# Shaping a minibinder against a bacterial 8-oxo-dGTP diphosphatase

The starting design is a 65-residue minibinder with three strands and a helix, set against the edge of a strand in a bacterial 8-oxo-dGTP diphosphatase. All structures here, and every gain, loss or tie, are computed rather than measured.

Target sequence: MPGDVQSQKRVRVVCALLEKDGRLLLAQRGKGMRHPLEWEFPGGKALDGESDEAALRRELREELAIEIDVLARLPAVEHDYPDIRIELAPIRCKIRSGSIALREHAALAWVSPGDALGMKLVRADLAIMEQIAHHR

Starting binder: MKEIKKIEVKVNEHQVRPGVYSIMILIYFKDGTVAVIRLDPIGFTKEQLEKLAKILQEIADEGLK

Co-folded model of the target and the binder:
């Protein structure tokens, strides 16, 4: 087995800044997940050899049953949790087709960027939200 | 028509401005969606917000009976 993966390289993670009518979609993590019942931008880990955009499209199909149009990739943030080091790449997008379905998350909310900062967000997502809130 | 499952009224700290608090009203619908209302009165202490949030929670609970 390789050594401590967290000490040597970061796990690539993508998330959706899914825009609709001036709001962003937040998803509440389930009770059995890490950071249970905290709010996050939907997304997930990128696979080896998978582009960030391909990873996000796959995750949103799985989690929300939608296809997206990508608008922009924002600068990634790095975050170190006790057990895992991540590189989180936010991608601005909008729904191209499909209707959002609740599959793996406990709840979904469309919120303004300002209102999102009053919710209990996963820590890695906070730096991304500060950048977005300045545009309001 | 969406049916309300529960209403939660909480005082939350702003996650990038320490010491800034607001009341968050989360209306959970049975279909899994949540409506969010944020009350952010300038000048309220955390304790004042907590008192107001308790009153609002009682009103919400009574309204759901």
């Amino acid at each position: 087995m390789p050594g401590d993966v967290q000490s040597q390289k970061r796990v690539r993670v993508v998330c959706a800044l899914l825009e609709k009518d001036g709001r962003l979609l937040l998803a509440q993590r389930g009770k059995g997940m890490r950071h249970p019942l905290e709010w996050e931008f939907p997304g997930g880990k990128a696979l080896d050899g998978e582009s960030d955009e391909a990873a996000l499209r796959r995750e949103l199909r799985e989690e929300l049953a939608i296809e997206i149009d990508v608008l922009a990739r924002l600068p990634a943030v790095e975050h170190d949790y006790p057990d895992i080091r991540i590189e989180l790449a936010p991608i601005r997008c909008k729904i191209r087709s499909g209707s959002i379905a609740l599959r793996e998350h406990a709840a979904l909310a469309w919120v303004s960027p300002g209102d999102a900062l009053g919710m209990k967000l996963v820590r890695a997502d906070l730096a991304i939200m500060e950048q977005i809130a300045h545009h309001r | 028509m969406k049916e309300i499952k529960k209403i939660e009224v909480k005082v939350n700290e702003h996650q990038v401005r320490p010491g800034v608090y607001s009341i968050m009203i989360l209306i959970y619908f049975k279909d899994g969606t949540v409506a969010v209302i944020r009350l952010d009165p300038i000048g309220f202490t955390k304790e004042q917000l907590e008192k107001l949030a308790k009153i609002l929670q009682e009103i919400a609970d009574e309204g759901l009976k």

On the binder's third strand, Gly32 and Val34 form backbone hydrogen bonds with target Leu108. Val34 also rests on target Trp39, Val36 meets target Val111 and Met119, and Arg38 makes a salt bridge with target Asp115. Binder Asn12 and Met24 contact target Gly118, while the loop from His14 to Val16 lies across target Leu117, Lys120, Leu121, Leu126 and Glu130.

Each design changes binder residues in the parent sequence, meaning the best one so far, and is compared with it.

## The strand edge and the Lys120 flank

After valine 34 to isoleucine and valine 36 to leucine, the predicted affinity is far lower. The valines fit against target Trp39, Val111 and Met119, but their replacements yield no reliable bound arrangement. Extra bulk may crowd the strand pairing, though either substitution could be responsible.

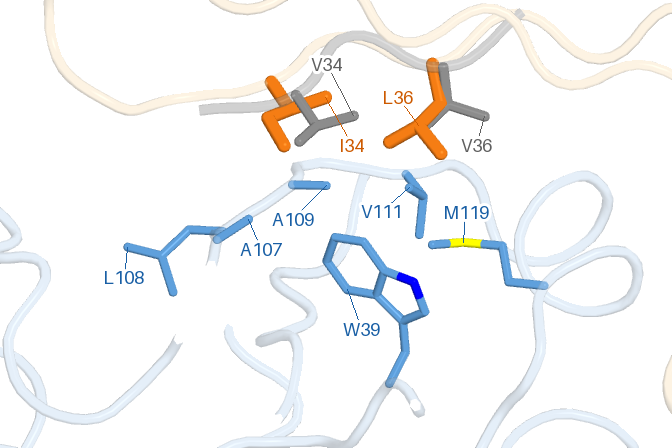
Valine 34 to isoleucine and valine 36 to leucine near target Trp39, Leu108, Val111 and Met119, with old side chains gray, new ones orange and target residues blue. Each close-up shows one of several predicted models, with close polar atoms joined by dashes; the description keeps to bonds found in a majority of the models.

The modelled interface with lysine 10 to glutamate is likely far better than that of the parent sequence. Lys10 has no stable contact, and Glu10 only grazes target Lys120, while binder Gln15 loses a hydrogen bond to the backbone of target Leu121. So little contact suggests an electrostatic gain, with a negative charge replacing a positive one near a target lysine. This design becomes the parent sequence.

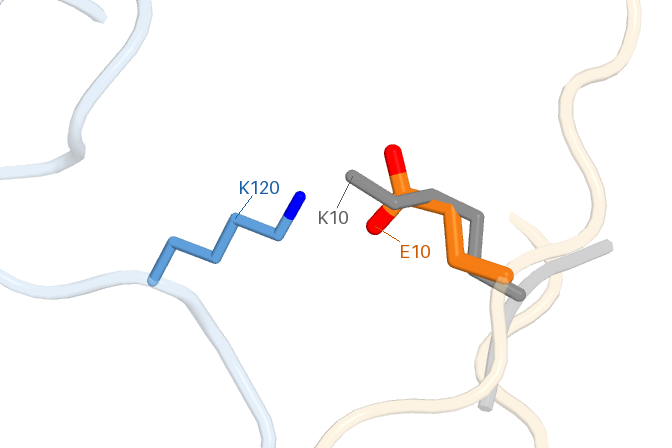
Lysine 10 to glutamate beside target Lys120.

If you make glutamate 10 to lysine together with glycine 63 to alanine, predicted binding goes down sharply. Neither new residue holds a target contact. Binder Gln15 regains its bond to target Leu121, and binder Tyr28 loses one to target Gln28. Undoing the previous charge swap is the likely cause, although Ala63 is not tested separately.

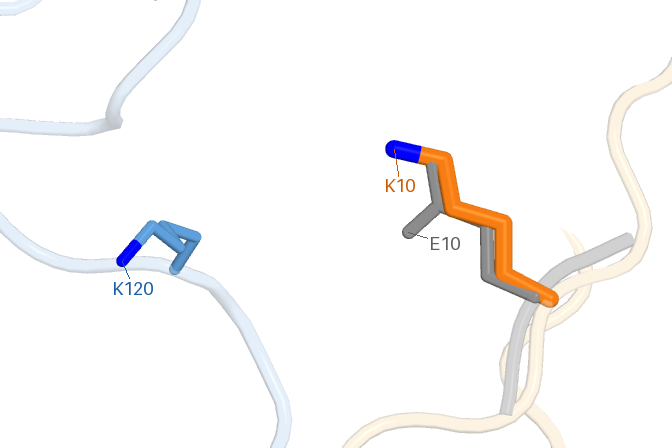
Glutamate 10 to lysine beside target Lys120.

## The central strands and their neighbors

Methionine 24 to threonine with threonine 33 to isoleucine leaves the binder's predicted hold looser. Position 24 trades packing against target Gly118 for a hydrogen bond to its backbone, and Ile33 lies more fully on target Leu108 than threonine does. Binder Val16, meanwhile, leaves target Leu117. The new contacts apparently fail to repay the lost packing.

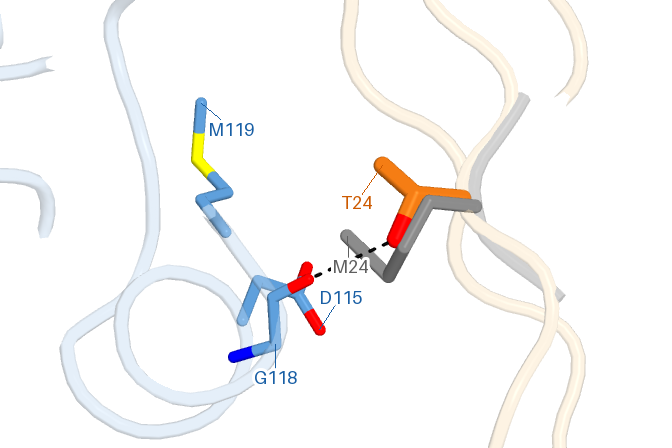
Methionine 24 to threonine near target Asp115, Gly118 and Met119.

Binding under tyrosine 28 to phenylalanine is predicted to be preserved. The ring stays against target Ala107, but removing the hydroxyl ends the hydrogen bond to target Gln28. That bond seems to add little, and without a gain the parent sequence keeps tyrosine.

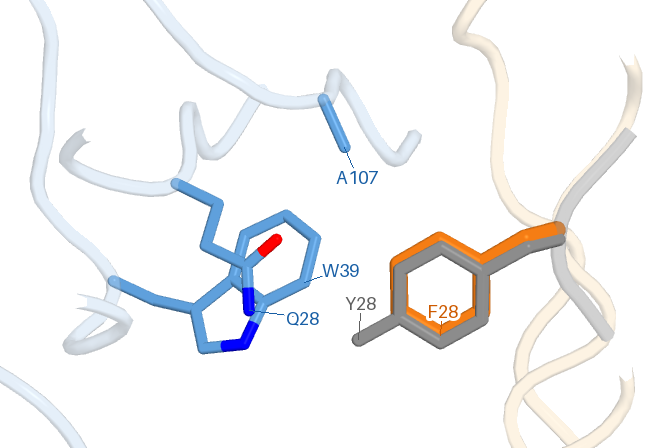
Tyrosine 28 to phenylalanine near target Gln28, Trp39 and Ala107.

After arginine 38 to leucine, the computed affinity is much lower. Arginine both lies against target Asp115 and pairs with its charge, whereas with leucine the binder has no dependable placement. A short hydrocarbon cannot replace a salt bridge, which suggests that this one helps anchor the complex.

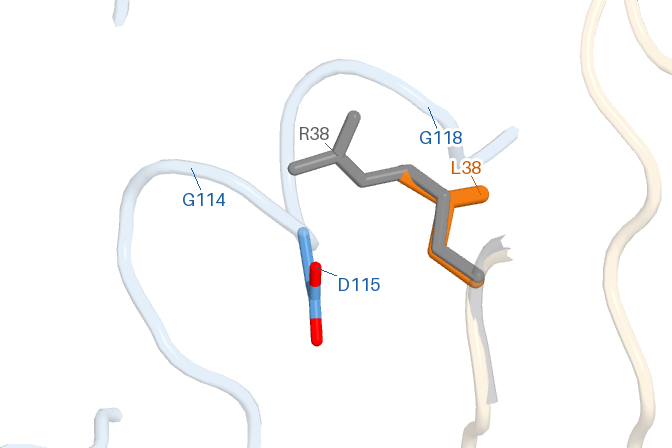
Arginine 38 to leucine near target Gly114, Asp115 and Gly118.

The predicted interface for glutamate 10 to isoleucine is likely much worse than the parent's. The light touch on target Lys120 disappears, as does binder Tyr28's bond to target Gln28. Since a neutral residue also does poorly, glutamate probably contributes something beyond the removal of lysine's repulsion.

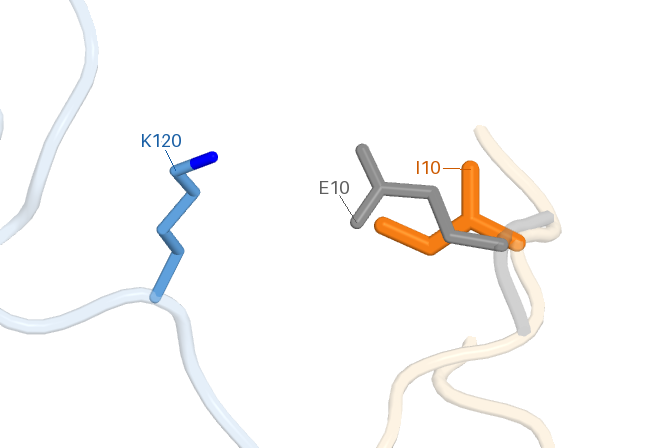
Glutamate 10 to isoleucine beside target Lys120.

## The loop and the helical patch

If you make valine 16 to methionine and tyrosine 28 to histidine, expected binding stays put. Met16 meets the same target residues as valine, Leu117 and Glu130. His28 loses tyrosine's contacts with target Gln28 and Ala107. Position 28 again looks tolerant, unless the two effects cancel. Neither substitution is kept.

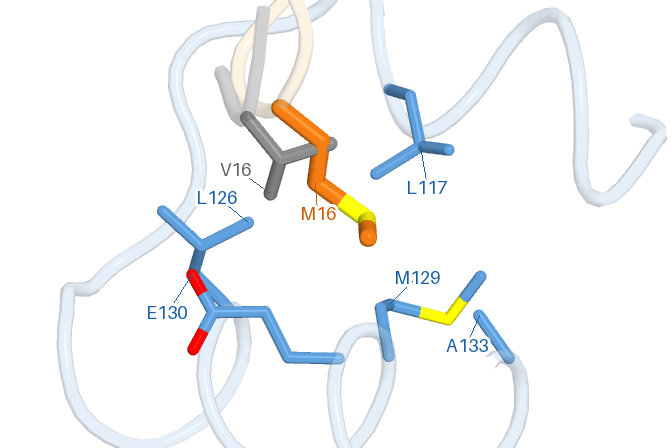
Valine 16 to methionine near target Leu117, Leu126 and Glu130.

Histidine 14 to asparagine with valine 16 to leucine leaves the modelled hold tighter. Asn14 only brushes target Leu117, on which histidine rests, and binder Gln15 also loses its packing there. Leu16 keeps target Leu117 and Glu130 and reaches Leu126 as well. Better coverage of this hydrophobic patch is a plausible reason, though the pair shares the credit. Both enter the parent sequence.

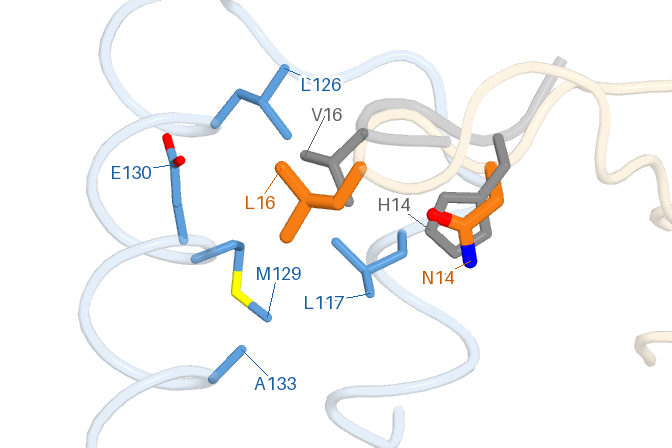
Valine 16 to leucine and histidine 14 to asparagine near target Leu117, Leu126 and Glu130.

Binding under glutamate 10 to aspartate, glutamine 15 to aspartate, methionine 24 to alanine and leucine 26 to valine is predicted to be severely impaired. Asp10 has no lasting contact with target Lys120. Asp15 gains a salt bridge to target Arg123 but lacks glutamine's hydrogen bonds to the backbone of target Leu117 and Met119. Ala24 and Val26 scarcely reach target Gly118 and Met119.

The binder also shifts, pulling Leu16 off target Leu117 and Leu126 and bringing its Lys2 near the like-charged target Arg23. Shortening four side chains may remove too much support, but no single one can be blamed.

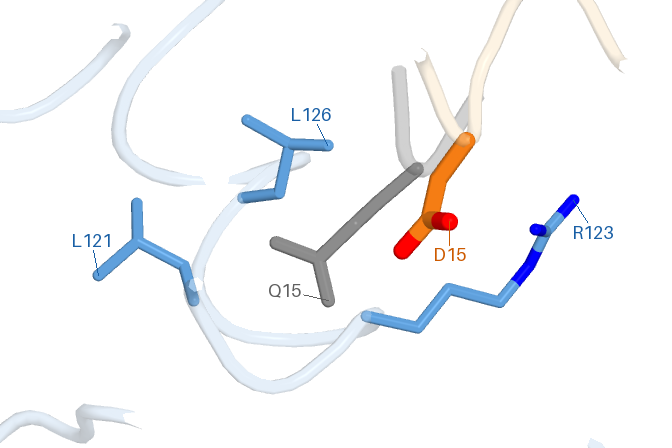
Glutamine 15 to aspartate near target Leu121, Arg123 and Leu126, with the old binder overlaid on the new pose.

## Around Asp115 and Gly118

After methionine 24 to phenylalanine, the predicted affinity is about the same. The ring extends contact from target Gly118 to Asp115 and Met119, while binder Arg38 loses its packing on Asp115. This looks like an even trade, and methionine stays for now.

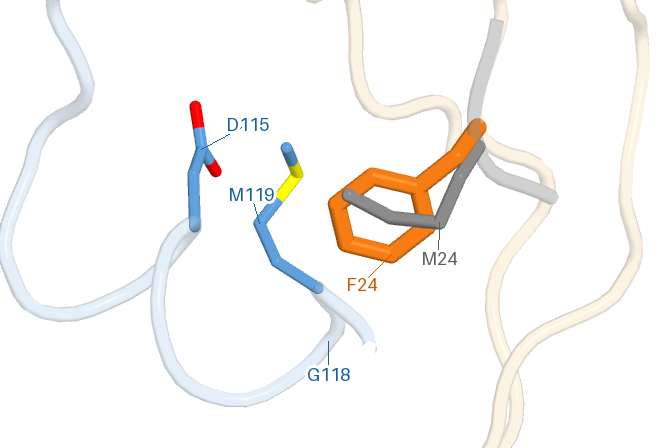
Methionine 24 to phenylalanine against target Asp115, Gly118 and Met119.

The computed interface for glutamate 10 to tyrosine with arginine 38 to glutamate is likely far worse than the parent's. Tyr10 exchanges the touch on target Lys120 for a hydrogen bond to the backbone of target Gly118. Glu38 puts a negative charge beside target Asp115, and binder Gln15 loses its bonds to target Leu117 and Met119. Both favorable charge pairings are gone, and one becomes a repulsion, which probably explains the drop.

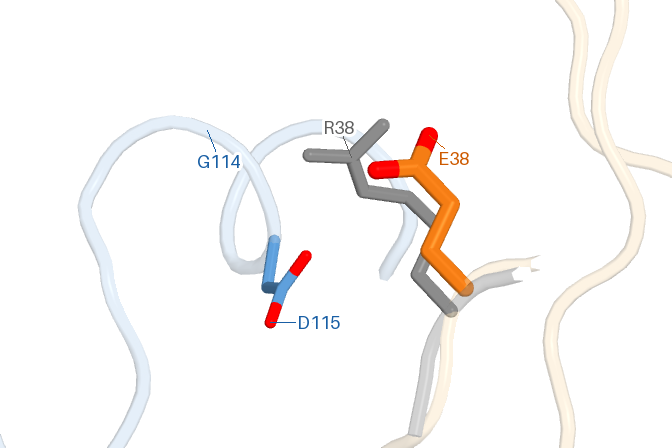
Arginine 38 to glutamate near target Gly114 and Asp115.

If you make methionine 24 to phenylalanine and leucine 26 to phenylalanine, modelled binding barely moves. Phe24 adds target Asp115 to its Gly118 contact, and Phe26 sits on target Met119 as leucine does. Binder Asn12 and Asn14 gain packing, but Tyr28 loses its contacts and Arg38 its packing. The gains and losses seem to balance, and the pair is not kept.

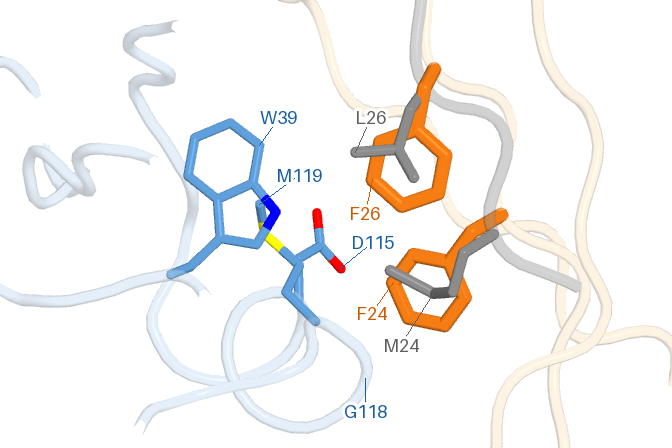
Methionine 24 and leucine 26, each to phenylalanine, near target Trp39, Asp115, Gly118 and Met119.

## Along Leu117 and Met119

Glutamate 10 to lysine with glutamate 13 to tyrosine leaves the expected hold looser. Lys10 again has no stable partner. Tyr13 skims target Leu117, as glutamate does, and just reaches Gly118. The loss fits the earlier charge effect near target Lys120, but tyrosine's share is unknown.

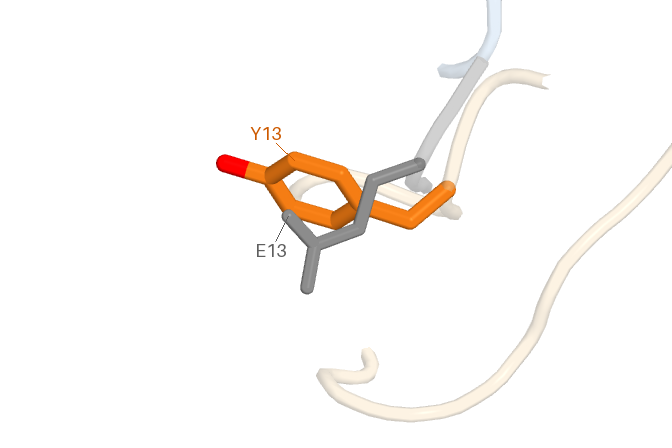
Glutamate 13 to tyrosine, with no target residue close enough to be drawn.

Binding under leucine 16 to phenylalanine is predicted to be impaired. The ring retains target Leu117, Leu126 and Glu130 and adds Met129, so the contacts alone do not explain the loss. A large, rigid ring may suit this surface less well than a smaller aliphatic chain.

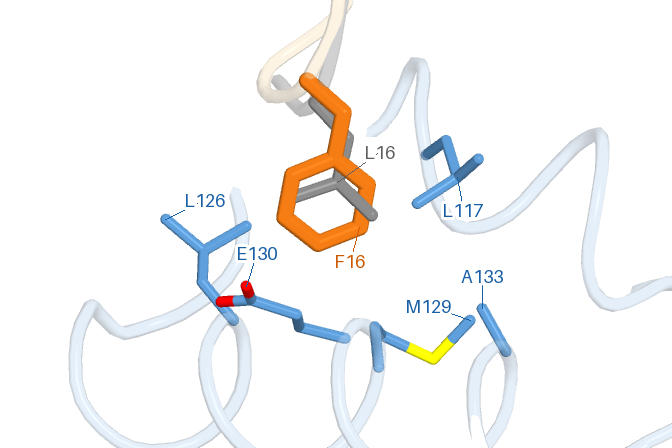
Leucine 16 to phenylalanine among target Leu117, Leu126, Met129 and Glu130.

After glutamine 15 to threonine, proline 18 to lysine, methionine 24 to phenylalanine and alanine 35 to glutamate, the predicted affinity is higher. Thr15 keeps the backbone pairing with target Leu117 and the contact with Leu126. It gives up the bond to target Met119 but adds packing and another hydrogen bond at Leu117. Phe24 spreads over target Asp115, Gly118 and Met119, Glu35 grazes target Arg23, and Lys18, like proline, has no steady partner.

Elsewhere, binder Asn12 gains target Lys120, and Leu16 exchanges target Leu126 for Ala133. Phe24 is neutral alone, so the gain probably needs at least one of the others, perhaps Thr15 with its closer fit. All four join the parent sequence.

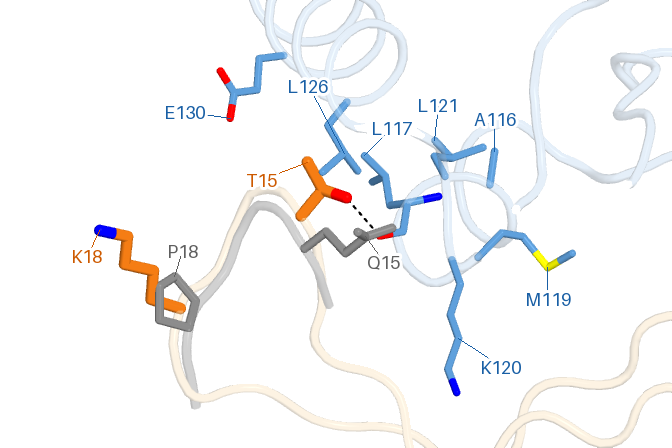
Glutamine 15 to threonine and proline 18 to lysine, with target Leu117, Met119, Lys120 and Leu126.

The modelled interface for leucine 26 to phenylalanine is likely worse than that of this parent sequence. Either residue rests on target Met119, but binder Asn12 now packs against target Gly118 instead of Lys120, and Leu16 loses target Ala133. Because Phe26 is tolerated alongside Phe24 in the earlier background, the cost may depend on the altered loop. Leucine stays.

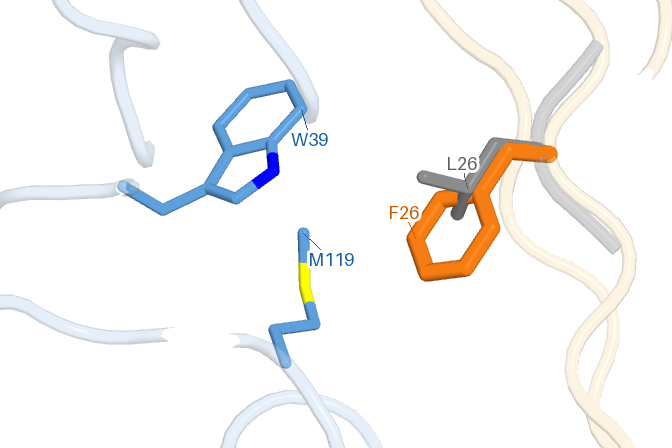
Leucine 26 to phenylalanine near target Trp39 and Met119.

## What the target wants from a binder

The best design overall carries Glu10, Asn14, Thr15, Leu16, Lys18, Phe24 and Glu35. It is predicted to bind far better than the starting design, with a confidently modelled interface.

Final binder: MKEIKKIEVEVNENTLRKGVYSIFILIYFKDGTVEVIRLDPIGFTKEQLEKLAKILQEIADEGLK

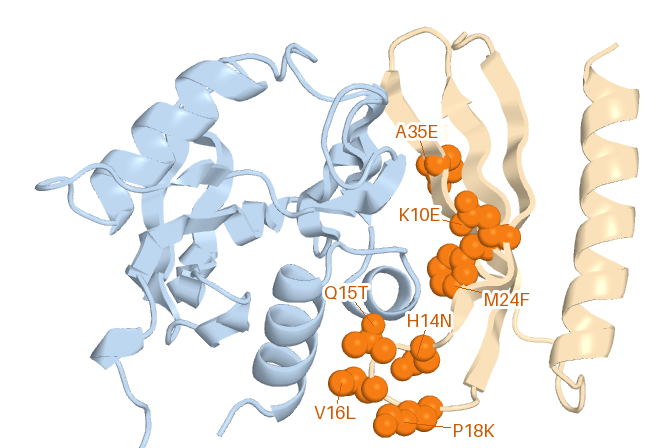
The whole final complex, with the target pale blue, the binder pale orange and side chains that differ from the start as orange spheres.

The predictions favor pairing the backbone of binder Gly32 and Val34 with target Leu108, with compact valines at 34 and 36 against target Trp39, Val111 and Met119. They also favor two complementary charges, binder Arg38 at target Asp115 and binder Glu10 near target Lys120.

In the binder's loop, the favored arrangement keeps position 15 hydrogen-bonded to target Leu117, with threonine in the best design, and puts a medium aliphatic residue such as leucine at 16. Binder Asn12 bonds to the backbone of target Gly118. Methionine or phenylalanine at 24 covers that glycine, leucine at 26 suits target Met119, and position 28 appears forgiving.

The predictions argue against giving up either charge pairing, enlarging both valines together, or placing phenylalanine at 16 or, in the final background, at 26. Designs that shrink position 24 also fare worse, though always with other substitutions. An added hydrogen bond or salt bridge is not expected to rescue a design that sacrifices the packing around it.